# Interface variants of a minibinder against urease accessory protein UreE 1

The binder covered a largely nonpolar surface of urease accessory protein UreE 1 from Pseudomonadota, formed by one face of a helix and the adjoining strands and loop.

Target sequence: MLILDRILGQASDPALADRLHDLSHAGQVETLSLSGSDIQRHRLRLASDRGTDCAIRLERHQQLRNGSVLMLDSQRAIVVQMQDQQYLDLQPRDAAAALELGYFAGNMHWAVRFAGDTLQILLNGPEADYLERLAPMLADGRVQRA

Starting binder sequence: QNFPEKEIRDRLAFLQWLQNVFAKYPDDEAFLALAIEILTKIQETYKNAKSVKLRRTIADLKAAVEKRNAEAKAMQ

All structures and changes in binding came from computation, not experiment. Each mutant of the 76-residue binder was built on, and compared with, the best design so far, termed the reference. Residues numbered 95 or higher belong to the target.

## The paired binder helices

K41D and I42L changed two helix 2 residues that lay against target Y103. The binder bearing both was predicted to engage the target far more tightly than the starting design, and became the reference. D41 hydrogen-bonded to Y103, while L42 retained the packing. The new bond, removal of the lysine or a better-fitting leucine could each have contributed.

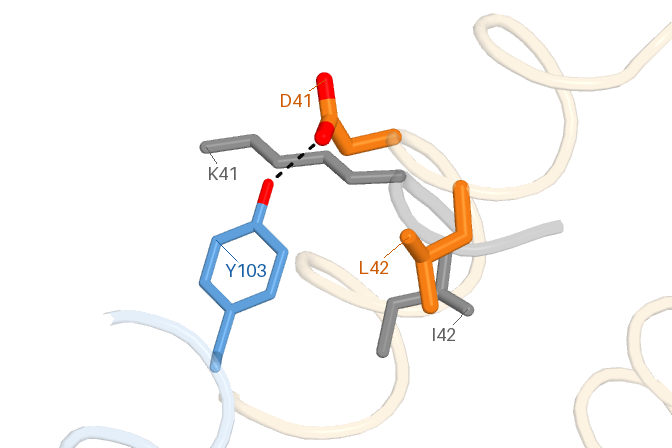
K41D and I42L beside target Y103, with old side chains in gray, new ones in orange and target residues in blue. Throughout, dashed lines are the polar contacts of just the one model drawn; only those that persist from model to model count as bonds in the text.

W17Y and F31W exchanged aromatic residues: W17 in helix 1 had touched A98, L99 and F114, and F31 in helix 2 had touched A95 and L99. With these edits, modelled binding weakened greatly. Y17 lost L99, whereas W31 kept both partners. Poorer coverage by tyrosine or crowding by tryptophan may have been responsible.

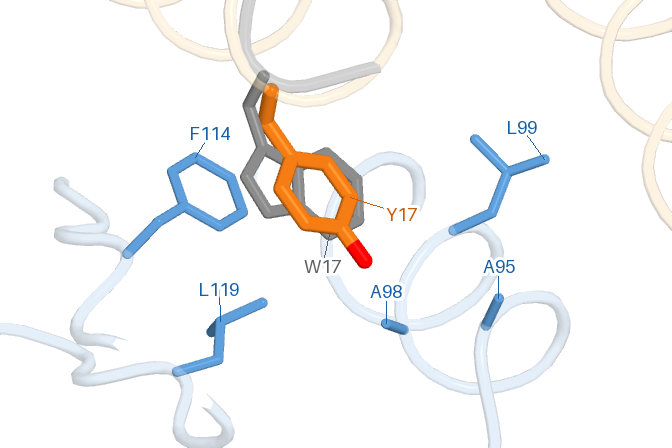
W17Y among target A95, A98, L99, F114 and L119.

E7V replaced a helix 1 residue that grazed H109, and L34F a helix 2 residue seated on A96, L99 and E100. Predicted affinity was lower than that of the reference. V7 still grazed H109, but F34 lost A96, suggesting that the rigid ring fitted less well than leucine.

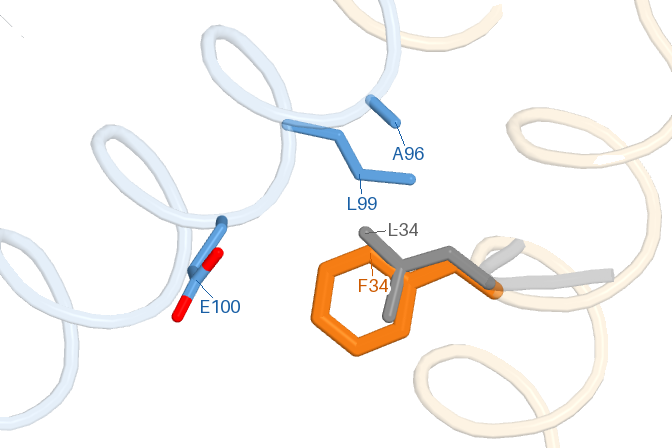
L34F against target A96, L99 and E100.

F14M removed a helix 1 ring from L99, G102 and Y103, while A35F enlarged a helix 2 residue that scarcely reached L99. The pair weakened computed binding. The binder shifted, with M14 on G102 and G106, F35 on L99, and W17 trading L99 for L119. Either edit might have disturbed the fit around L99.

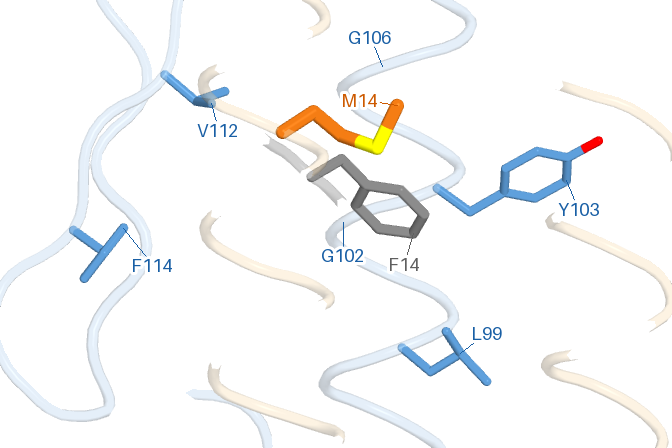
F14M with target L99, G102, Y103, G106, V112 and F114.

W17V alone replaced the indole resting on A98, L99 and F114. The outcome was a large predicted decline, and no reliable bound arrangement emerged. Valine was probably too short to span the gap between the target's helix and strand.

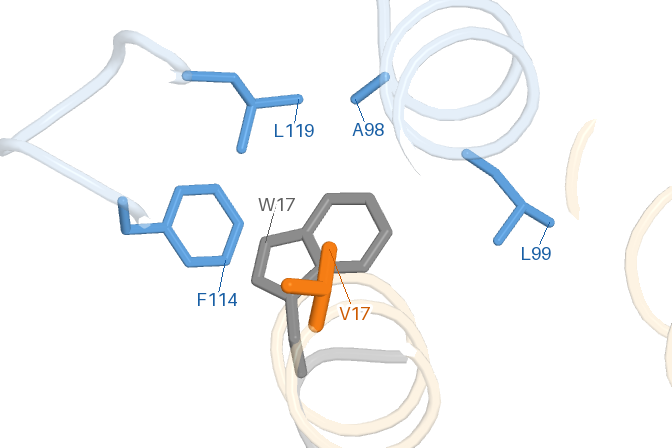
W17V near target A98, L99, F114 and L119.

I38Y altered a helix 2 contact with L99 and Y103, and A72L a helix 3 position lacking any persistent target contact. This mutant was predicted to bind more tightly than the reference, and both edits were carried forward. Y38 added E100 to the earlier partners, while L72 stayed out of the interface. The longer reach of tyrosine was thus the likelier explanation, although the edits were not separated.

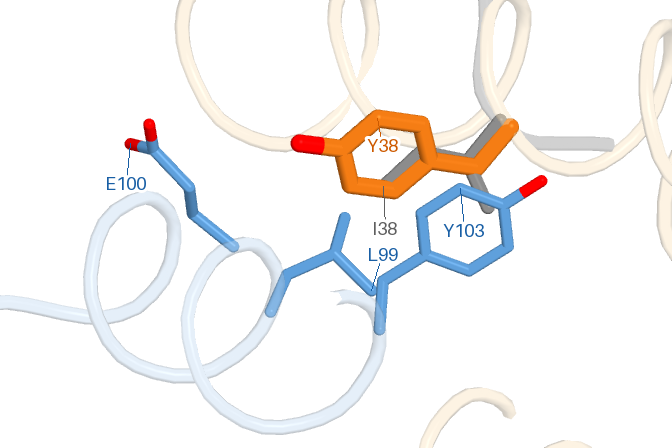
I38Y against target L99, E100 and Y103.

## The aromatic contacts and their borders

F14M was combined with D41A; F14 had contacted L99, G102, Y103 and F114, whereas D41 now only brushed Y103. On applying both edits, expected binding fell steeply. The binder could not be placed with confidence, so new contacts were unknown. Loss of the extensively packed phenyl ring was a plausible cause.

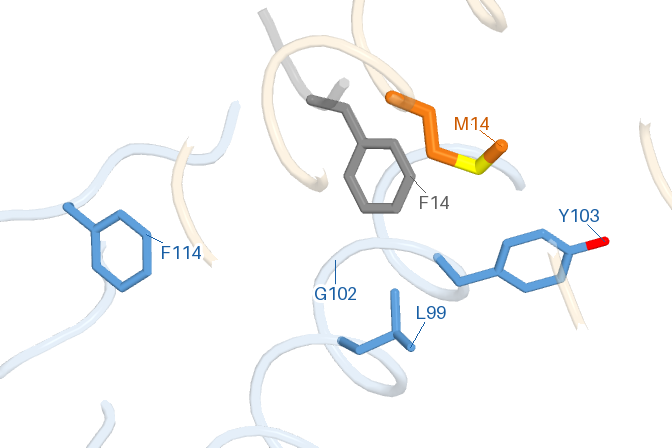
F14M near target L99, G102, Y103 and F114.

W17F put a smaller ring where tryptophan met A98, L99 and F114. Computed affinity was similar, and the reference was retained. F17 touched A98, G102, V112, F114 and L119. Binder K6 and D10 gained H109 and V21 gained A95, but Y38 lost E100 and L42 lost Y103. A nonpolar aromatic ring apparently sufficed here, with gains offsetting losses.

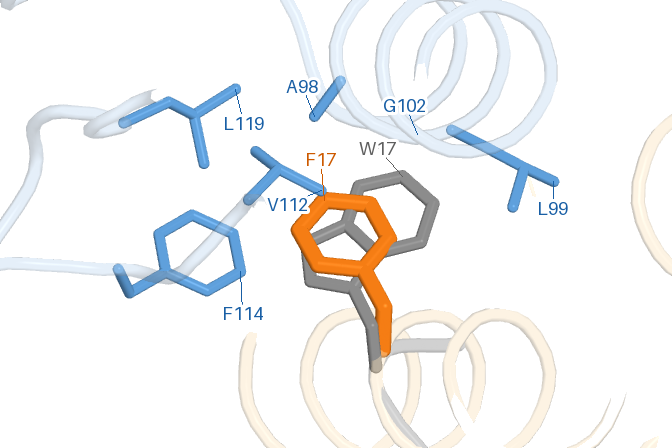
W17F with target A98, L99, G102, V112, F114 and L119, the old binder overlaid on the new pose.

R11A removed a helix 1 side chain that hydrogen-bonded to N107, and L42V shortened one lying on Y103. Together they greatly weakened predicted binding. Neither new residue held a steady contact, and Y38 lost L99 and E100, although Y25 gained A95. Both replacements probably lacked the reach to secure this end of the target helix.

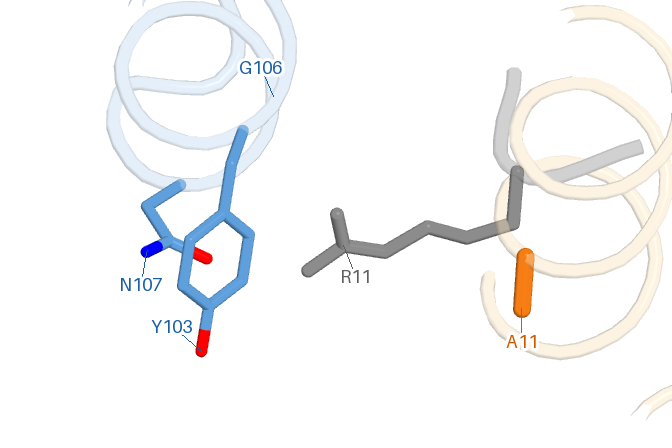
R11A near target Y103, G106 and N107.

A30Y enlarged a helix 2 residue in marginal contact with A96. The modelled result was a decline in binding. Y30 settled against A96 and R11 gained G106, so the contacts did not explain the loss.

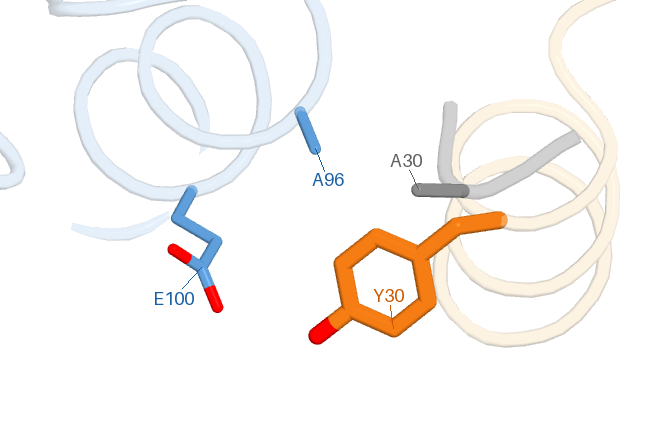
A30Y beside target A96 and E100.

Y38F deleted the hydroxyl from the ring covering L99, E100 and Y103. The resulting binder was predicted to hold the target less tightly than the reference. F38 kept the same partners, so the hydroxyl itself seemed useful, perhaps because it suited the polar surroundings of E100.

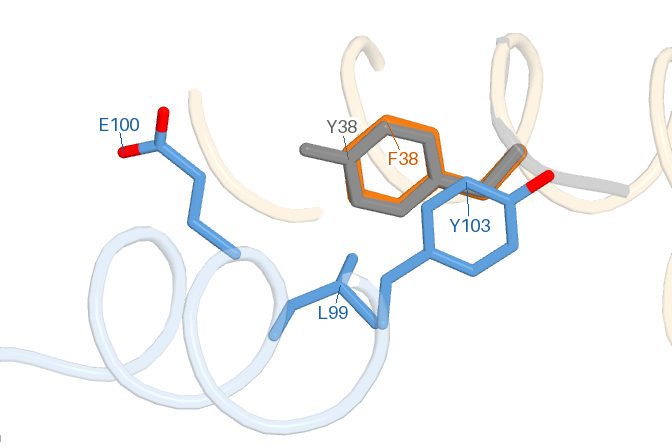
Y38F against target L99, E100 and Y103.

D41Y placed a large ring where aspartate skimmed Y103. With this edit, computed binding weakened sharply. Y41 made only slight contact with Y103, while W17 lost L99, Y38 lost E100 and L42 lost Y103. Binder K6 and D10 reached H109, and W17 hydrogen-bonded to the A98 backbone. The added bulk may have unsettled the central packing more than these gains could offset.

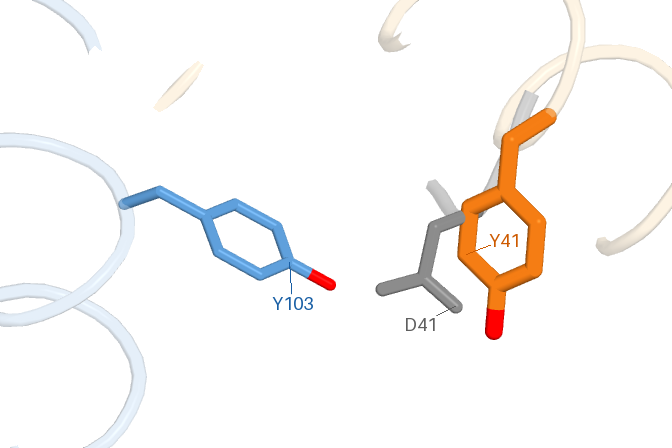
D41Y beside target Y103.

## The target loop and the neighbouring helix face

V21L lengthened a helix 1 residue that lightly touched A95. Predicted affinity was higher, and this mutant became the reference. L21 made glancing contacts with A95, A98, L99, G116 and D117. W17 exchanged L99 for L119 and hydrogen-bonded to the G116 backbone, while binder loop residue Y25 gained A95. Leucine may have helped mainly by seating its neighbours better.

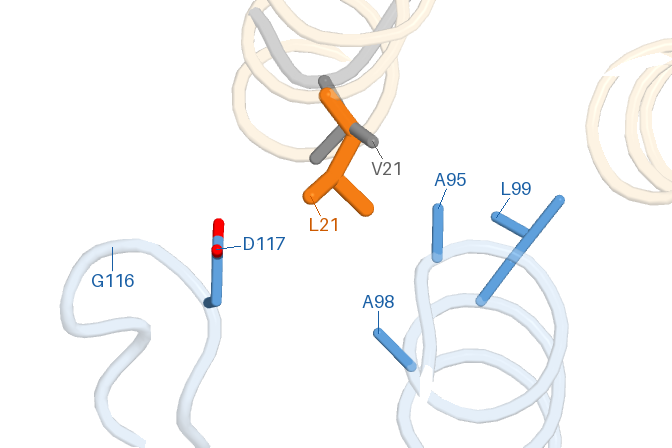
V21L among target A95, A98, L99, G116 and D117.

F31W enlarged the ring on A95, A96 and L99, while Y38V removed the one on L99, E100 and Y103. Their effect was to weaken modelled binding. W31 hydrogen-bonded to the A95 backbone and R11 gained G106, but W31 lost A96 and V38 lost E100. The forfeited packing presumably outweighed the additions.

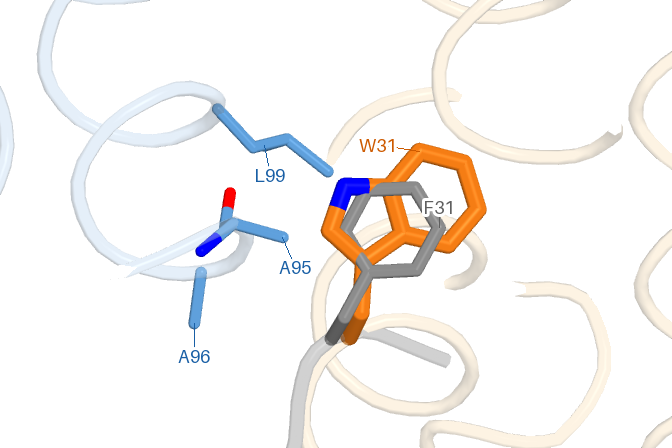
F31W against target A95, A96 and L99.

W17V was paired with Y38L. W17 had contacted A98, G102, F114, L119 and the G116 backbone, and Y38 had covered L99, E100 and Y103. The predicted outcome was a large decline, with no dependable placement of the binder. This resembled W17V alone, leaving the contribution of Y38L unresolved.

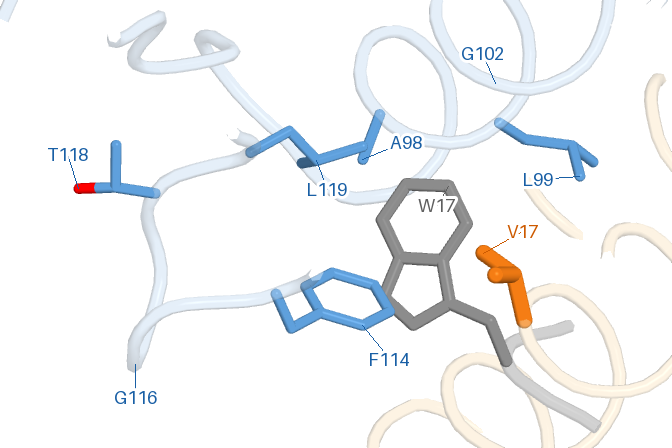
W17V near target A98, L99, G102, F114, G116, T118 and L119.

L21I altered the branching of the residue loosely bordering A95, A98, L99, G116 and D117, and L34R introduced a charge where leucine met A96, L99 and E100. This binder was predicted to engage far less tightly than the reference. I21 rested on A95 alone, and R34 only grazed L99 and E100. W17 lost L119 and Y25 lost D117, although R11 gained G106. Either edit could have disrupted nonpolar packing, and arginine formed no compensating salt bridge with E100.

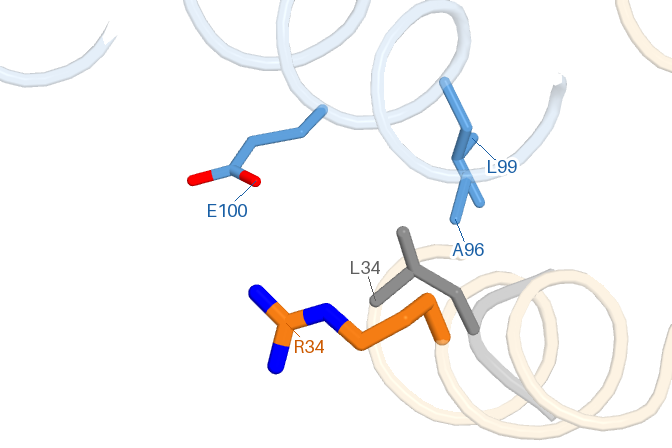
L34R near target A96, L99 and E100.

D41I substituted a nonpolar side chain for the aspartate, which in this reference lay against Y103. Binding was expected to persist essentially unchanged, and D41 was retained. I41 scarcely met Y103, suggesting that neither negative charge nor hydrogen bonding was essential here.

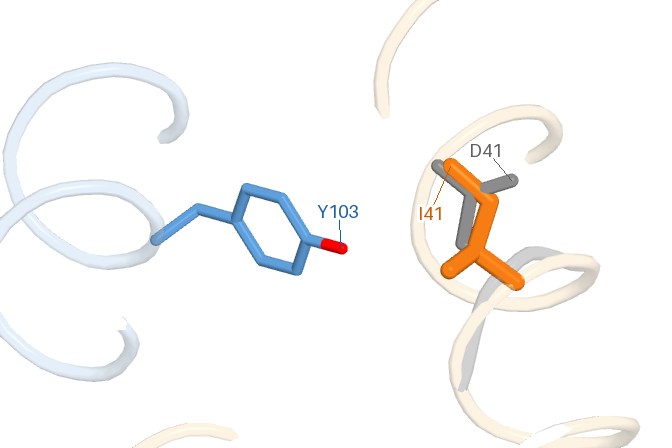
D41I beside target Y103.

## The whole interface

The best design was the V21L mutant, which also carried I38Y, K41D, I42L and A72L. It was predicted to bind far better than the starting design, and its interface was modelled with confidence.

Final binder sequence: QNFPEKEIRDRLAFLQWLQNLFAKYPDDEAFLALAIEYLTDLQETYKNAKSVKLRRTIADLKAAVEKRNAELKAMQ

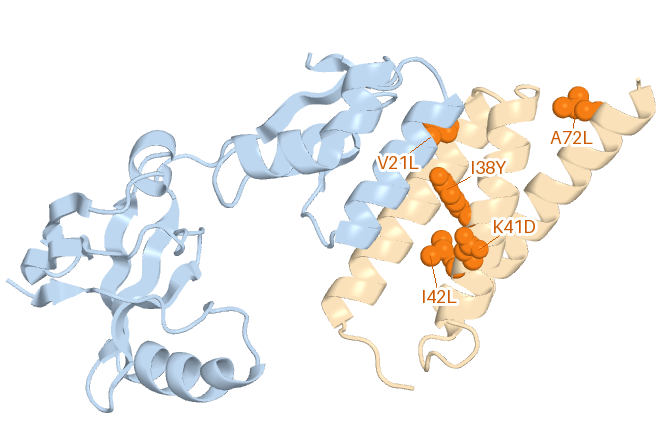
The final complex, with the target in pale blue, the binder in pale orange and side chains differing from the start as orange spheres.

The predictions favored a nonpolar core around target L99, comprising binder F14, L18, F31 and L34, with tryptophan or phenylalanine at position 17 reaching toward target F114 and L119. They preferred leucine to valine at 21, and tyrosine to phenylalanine at 38, beside target E100. Binder L42 lay against target Y103, while position 41 accepted aspartate or isoleucine. Polar contacts bordered this core, although none was tested alone: R11 hydrogen-bonded to target N107, and K24 and Y25 formed a salt bridge and a hydrogen bond, respectively, with target D117.

The predictions disfavored valine at 17 and tyrosine at 30 or 41. Paired edits argued, less directly, against methionine at 14, tryptophan at 31, phenylalanine or arginine at 34, and shorter side chains at 11, 38 and 42.